# Shaping a minibinder for a DUF4132 protein

A surface that mixes oily side chains, charged lysines and exposed backbone poses a chemical problem: a binder must cover it while compensating the polar groups it takes away from water. Here that surface is formed by helices and loops of a DUF4132 domain-containing protein from Flavobacteriaceae. All structures and binding effects described are computed, and however reasonable they look, none has been measured.

Target sequence: MEKQMHLAAQYLAAAGISFLEKKDDDSHTNLGFSITDHCLYTHALSENEDVLGLDYKNFALVWTSKAGTTSFNLDGATHSTILQWLSNTAKSNLNKLYSYKFHYDLPYTIDATYTFKLSDVDRLKTLTVQRVLAEEVIEKIKETYHLNTPCRVWPHHFDTGIYTAFPDSDITIGLGLAIPDSVSKIFYFYISGYKNGKAIATSDLPKLEIGEWKSDGFTGAILELAETTEAEGVSFFKEAISQLQTK

Starting minibinder, 66 residues: GMDLELPEEHKESIKEIITDFLEDDGEDTDFTVEDAEVTYDDDAWYAFVVFEDADGKYWHIWVELN

A model of the two together, with the target as the first chain:
């Protein structure tokens, strides 16, 4: 299900590419996540606050406009029928062409006949729970360290995260939640520190009480999420930040 | 490349739509049409088009032709 939701999120990223001013850091393509609606959202696509969403509860694309909300169920839908719906919807609401761009190099291919399927409802629920946990943990970290940065979902790696300079410091921190990949077979929290444009070395840092430092392939700390509580996630990030600040 | 079996009217419509899209977005208007599948439905022509932009990135569009 992570793969299908990651591919479906590309429709939202492509809406940002189609309708928004291009940003060099690709921030026009990043997404919000509503913990109450369980939905990913684009930035506002028009002066009328049109938004394209990905609904985790219903496995659907959702277009919200001043006129109301319309949705398209993804279960059994092909890429070509999804583009037809997006094209018609964008024409009706914005009088603009929706275009789907392969902006990010993803490990999957998609053609006109690719068919979405709600194959694992429990796995989609797990993804939803993990995104909620990430938003809540990251909000507590932002409050603790007085960070003024948005928490976003990034379409390339499909992570929930922040990237920010620390107050009264020359250190920049990138932290968030990743979906299963080559680093971990399960969801994991990650954190990396940067100083003078370089990753802070982790090979000489003390052992973490929760999680572990990585120095090969990935420079930072990880915590694999196996029944991990909000408090454990917060403790992980706090300890890692404290150690990175000694550099 | 665009299929040589397509009518020139359809090829020109596809090129015009893509050019207008790229211009409105402030992008380089150099592109290559990699594939186009044209269908007739409900008194209109439609195309599913794959094109490559100047940066080597691929786009998929579904459009009504003129």

Every mutation is in the binder. Each mutant is made from, and compared with, the current lead, meaning the best design so far.

## His60 to Asn

What happens when His60, on the third strand, becomes Asn? Predicted affinity falls. His60 hydrogen-bonds to target His79, pairs backbones with Tyr100, and rests against Tyr100 and Phe102. The mutant cannot be placed reliably, but the shorter amide may be unable to span this spot.

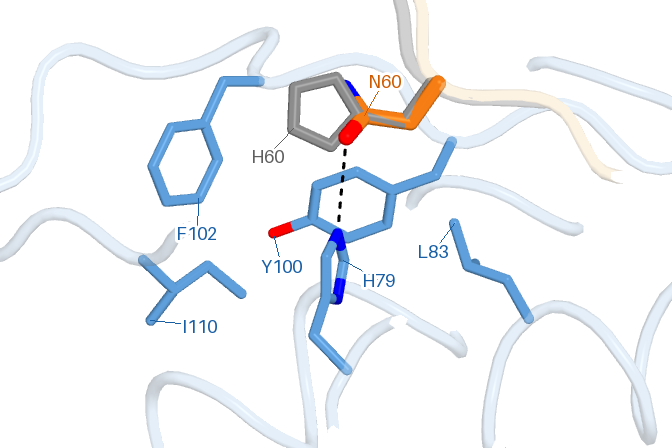
His60 to Asn, with the old side chain gray, the new one orange, and target residues including His79, Tyr100 and Phe102 blue. Here and below, any dashes link polar atoms that lie close in one sampled model; the discussion ignores those that don't recur across predictions.

## Val63 to Glu

How does Val63 to Glu, further along that strand, fare? It is predicted to bind far worse. Valine touches target Leu97, and a charge beside that oily residue is probably costly, though the mutant's position is too uncertain to confirm this.

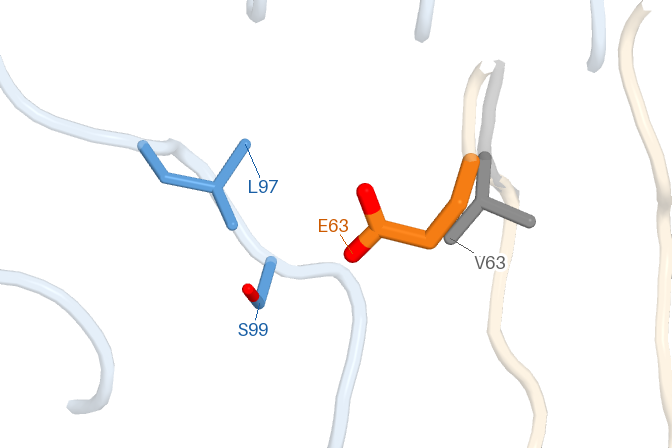
Val63 to Glu near target Leu97 and Ser99, with the old binder overlaid on the new pose.

## Asp25 to His

What does Asp25 to His do in the first helix? Predicted affinity rises, making this mutant the current lead. Aspartate only grazes target Ile17 and Ser18, whereas histidine lies against Ser18 and hydrogen-bonds to its backbone. Either the closer contact or the loss of negative charge could be responsible.

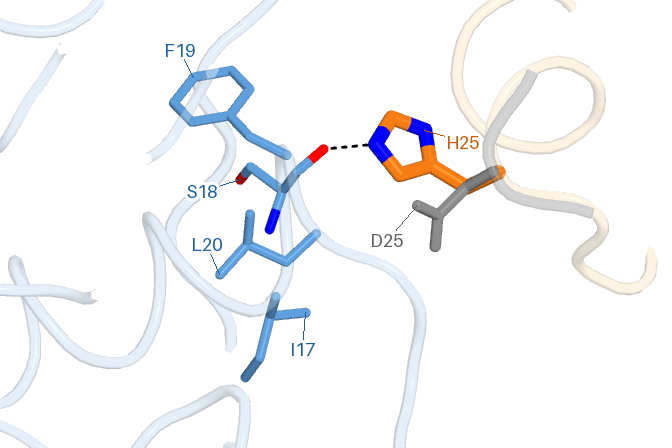
Asp25 to His beside target Ile17 and Ser18.

## Glu37 to Pro, Phe48 to Asn and Tyr58 to Phe

What comes of combining Glu37 to Pro, Phe48 to Asn and Tyr58 to Phe? Predicted affinity decreases sharply. In the current lead, first-strand Glu37 makes no lasting contact, second-strand Phe48 nestles among target His79, Ser80, Leu83 and Ala112, and third-strand Tyr58 pairs backbones with target Phe102. No dependable complex emerges for the mutant. Losing the Phe48 ring or distorting a strand with proline might each do harm.

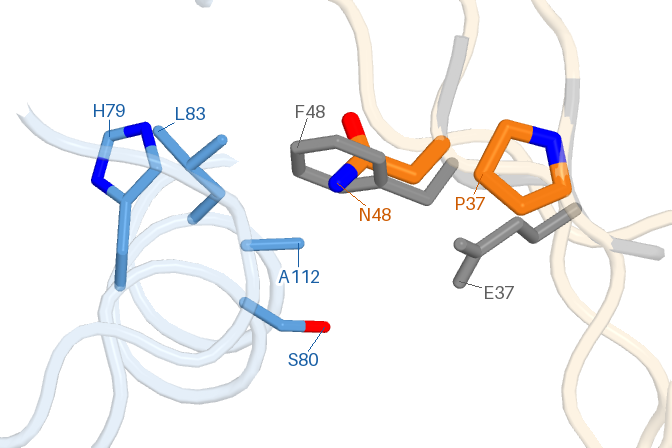
Phe48 to Asn and Glu37 to Pro, with target His79, Ser80, Leu83 and Ala112.

## His25 to Asn

Does His25 to Asn make a difference? Predicted affinity is about the same, and His25 stays. Asparagine gives up the hydrogen bond to target Ser18 and merely brushes Ile17 and Ser18. Since both residues serve, the earlier gain may owe more to removing aspartate's charge than to that bond.

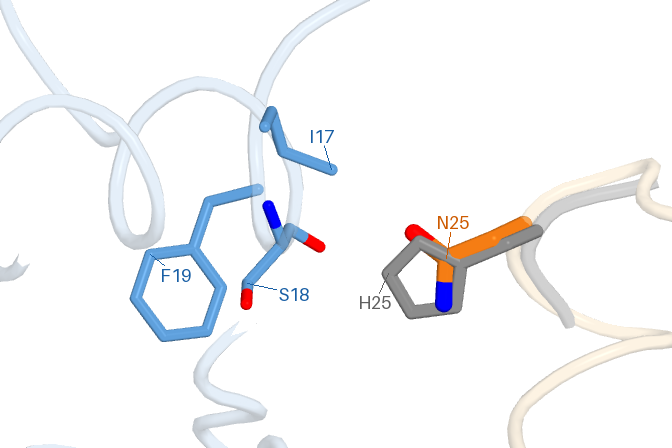
His25 to Asn next to target Ile17, Ser18 and Phe19.

## Phe48 to His, Tyr58 to Ala and Trp62 to Tyr

How do the strands respond to Phe48 to His, Tyr58 to Ala and Trp62 to Tyr? Predicted affinity is much lower. Beforehand, Phe48 and Trp62 both meet the target helix carrying Leu83, and Tyr58 bonds to the backbone of target Phe102. The mutant's contacts cannot be trusted. A more polar ring at position 48 is one suspect, but these mutations are not separated here.

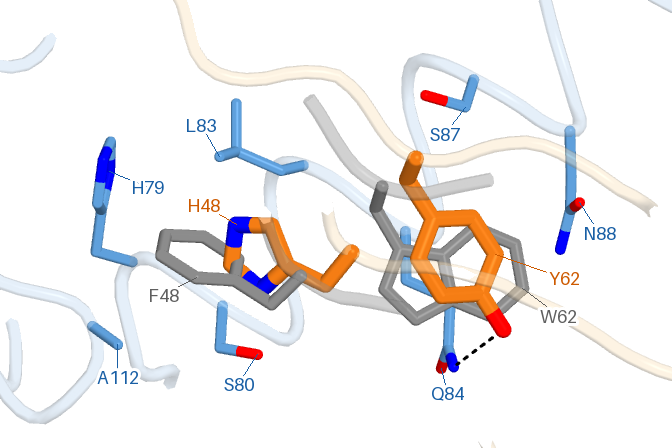
Trp62 to Tyr and Phe48 to His, with target residues including His79, Leu83, Gln84 and Ser87.

## His60 to Phe

What if His60 becomes Phe? The mutant is predicted to bind much worse, and its placement is unresolved. Phenylalanine keeps an aromatic ring but is larger and lacks the nitrogens needed to hydrogen-bond with target His79. Together with the Asn result, this suggests that both shape and polarity matter.

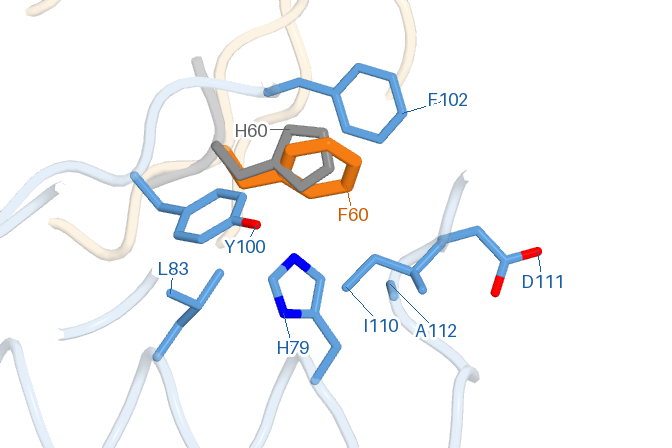
His60 to Phe among target residues including His79, Leu83, Tyr100 and Phe102.

## Phe48 to Gly

What is the effect of Phe48 to Gly alone? Predicted affinity decreases. Glycine loses the ring's hold on target His79, Ser80, Leu83 and Ala112. Elsewhere, binder Val50 reaches target Phe102, binder Tyr58 meets target Tyr104, and binder His60 shifts its packing from target Tyr100 to Leu83. These adjustments apparently cannot replace the missing hydrophobic bulk.

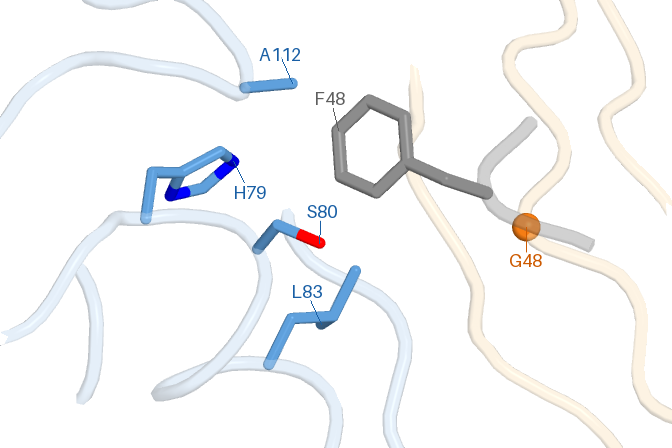
Phe48 to Gly facing target His79, Ser80, Leu83 and Ala112.

## Asp41 to Gln, Lys57 to Asp and Tyr58 to Glu

Where do Asp41 to Gln, Lys57 to Asp and Tyr58 to Glu take the design? Predicted affinity increases, and all three enter the current lead. On the third strand, Lys57 lies against target Lys101, pairing like charges, whereas Asp57 forms a salt bridge with it. Glu58 loses the backbone bond to target Phe102, and first-strand position 41 goes from no stable contact to skimming target Gln84. The charge reversal is a plausible explanation, though it is never tested alone.

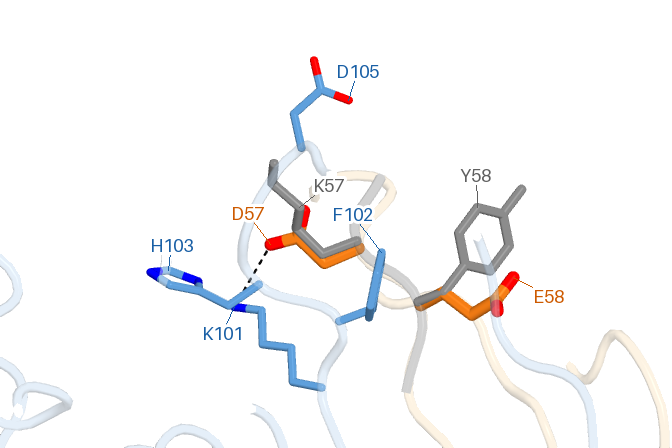
Lys57 to Asp and Tyr58 to Glu near target Lys101, Phe102 and His103.

## His60 to Ser

How does His60 to Ser compare? Predicted affinity is lower. Serine keeps the backbone pairing and contact with target Tyr100 but loses the hydrogen bond to His79. Histidine seems to offer a combination of reach and bonding geometry that Ser, Asn and Phe all lack.

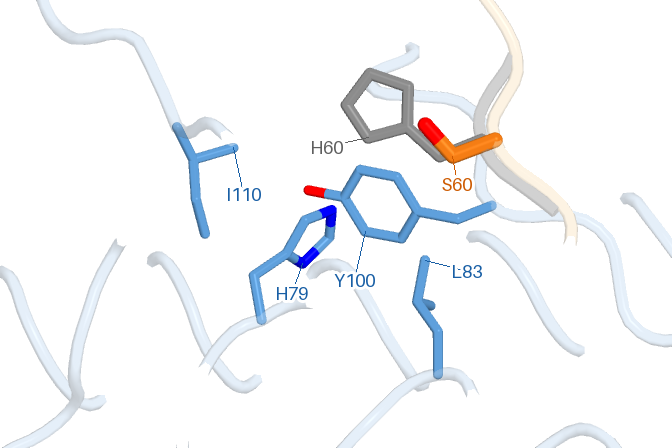
His60 to Ser with target His79, Leu83, Tyr100 and Ile110.

## Glu58 to Gln

What follows from neutralizing Glu58 to Gln? Predicted affinity holds roughly steady, so Glu58 remains. Glutamate only skirts the target loop from Tyr100 to Phe102, while glutamine restores the backbone bond to Phe102. Neither that bond nor the charge appears decisive.

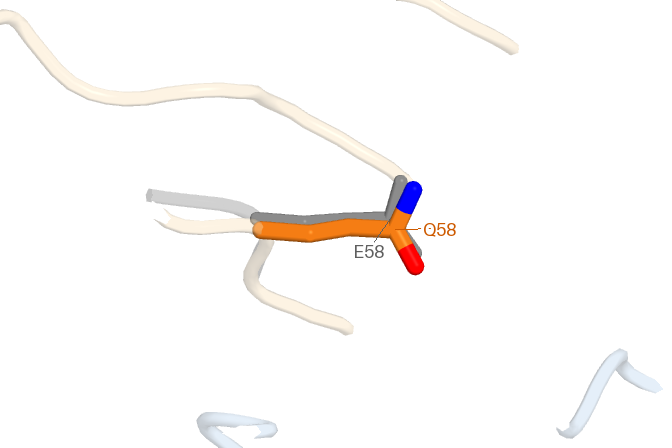
Glu58 to Gln, with no target residue near enough to draw.

## Trp59 to Gly

What does Trp59 to Gly do on the third strand? The mutant is predicted to bind better and becomes the current lead. Tryptophan covers target Ile17, Ser99 and Lys101, while glycine hardly reaches Tyr100 and Lys101. Target Lys101 now forms a salt bridge with binder Glu27 and meets binder Phe51 and Asp53, leaving Asp57. Binder Val63 also parts from target Leu97. Removing the bulky ring may let the lysine settle among better partners.

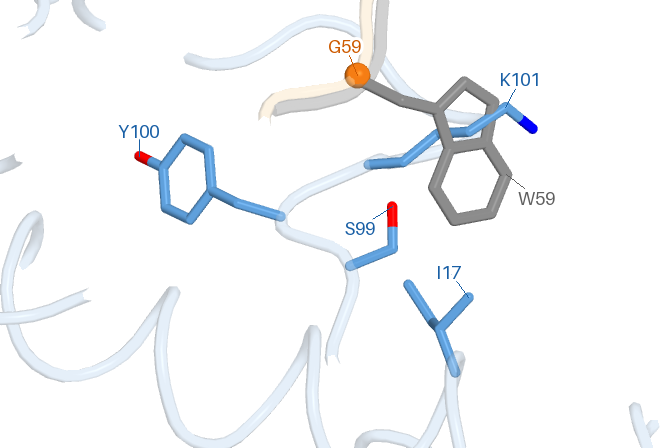
Trp59 to Gly beside target Ile17, Ser99, Tyr100 and Lys101.

## Trp62 to Tyr

How does Trp62 to Tyr behave by itself? Predicted affinity is essentially unchanged, and Trp62 is kept. Both residues lie against target Leu83, Gln84 and Ser87 and use their backbone to hydrogen-bond with Ser87, so the smaller ring seems sufficient. This hints that the earlier triple mutant containing Tyr62 suffered from its other mutations, although the background differs.

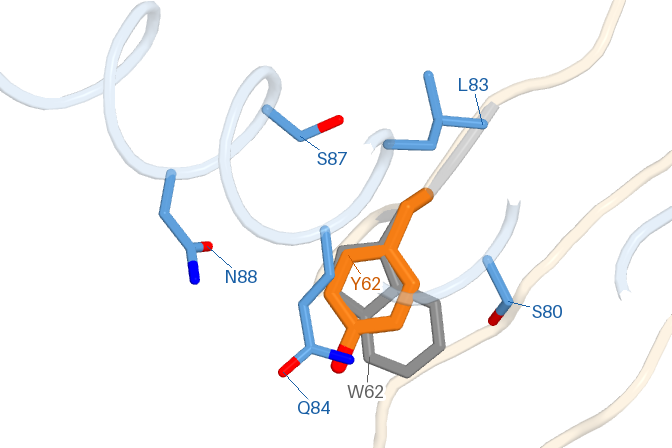
Trp62 to Tyr against target residues including Leu83, Gln84 and Ser87.

## Phe21 to Glu, His25 to Asn and Glu64 to Arg

What results from Phe21 to Glu, His25 to Asn and Glu64 to Arg together? Predicted affinity falls. In the first helix, Phe21 contacts target Leu97 and Ser99; Glu21 retains Leu97 and forms a salt bridge with target Lys91. Position 25 switches its hydrogen bond from the backbone of target Ser18 to that of Leu97. Third-strand Arg64 loses glutamate's salt bridge to Lys91, and binder Glu27 separates from target Lys101. Lost charge pairing and reduced hydrophobic cover could both contribute, while Asn25 alone was neutral earlier.

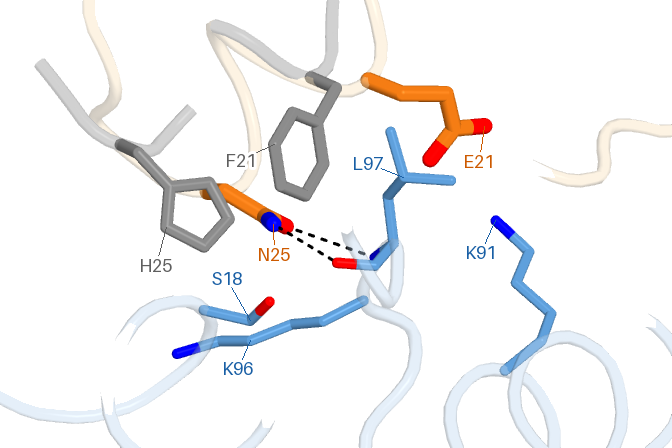
His25 to Asn and Phe21 to Glu near target Ser18, Lys91 and Leu97, with the old binder overlaid on the new pose.

## Phe21 to Tyr

Does Phe21 to Tyr alter the picture? The mutant is predicted to bind about equally well, and Phe21 stays. Either ring rests on target Leu97 and Ser99, and the added hydroxyl finds no evident partner.

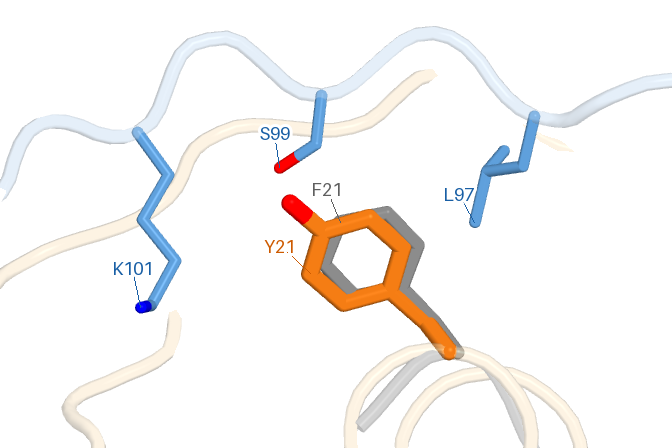
Phe21 to Tyr with target Leu97, Ser99 and Lys101.

## What this target wants from a binder

The best design carries Asp25 to His, Asp41 to Gln, Lys57 to Asp, Tyr58 to Glu and Trp59 to Gly. Its predicted affinity is far higher than the starting design's, and its interface is modelled with confidence.

Final sequence: GMDLELPEEHKESIKEIITDFLEDHGEDTDFTVEDAEVTYQDDAWYAFVVFEDADGDEGHIWVELN

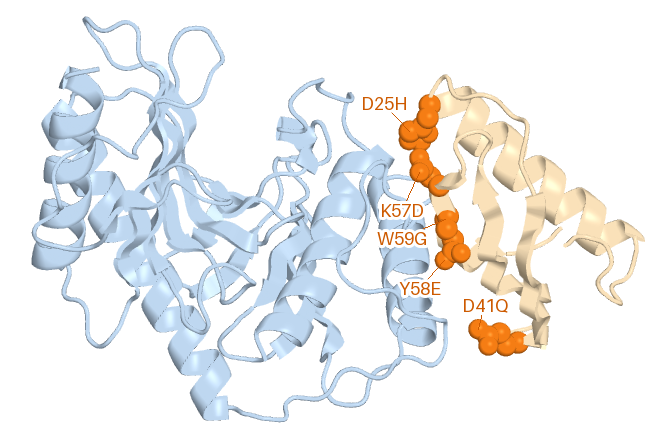
The final complex, with the target pale blue, the binder pale orange, and side chains that differ from the start as orange spheres.

The predictions favor a hydrophobic ring at binder position 48 and Trp or Tyr at 62, set against the target helix around Leu83. At position 60 they favor histidine, which links target His79 with the Tyr100 backbone. In the binder's helix, Phe or Tyr suits position 21, and His or Asn suits 25.

They also favor acidic partners for the target's lysines: binder Glu27 and Asp53 for Lys101, with glycine at 59 apparently making room, and binder Glu64 for Lys91. The changes they disfavor are replacing His60, stripping the ring from Phe48 and putting glutamate at 63. Proline at 37, glutamate at 21 and arginine at 64 also warrant caution, though each appears only in combination with other mutations.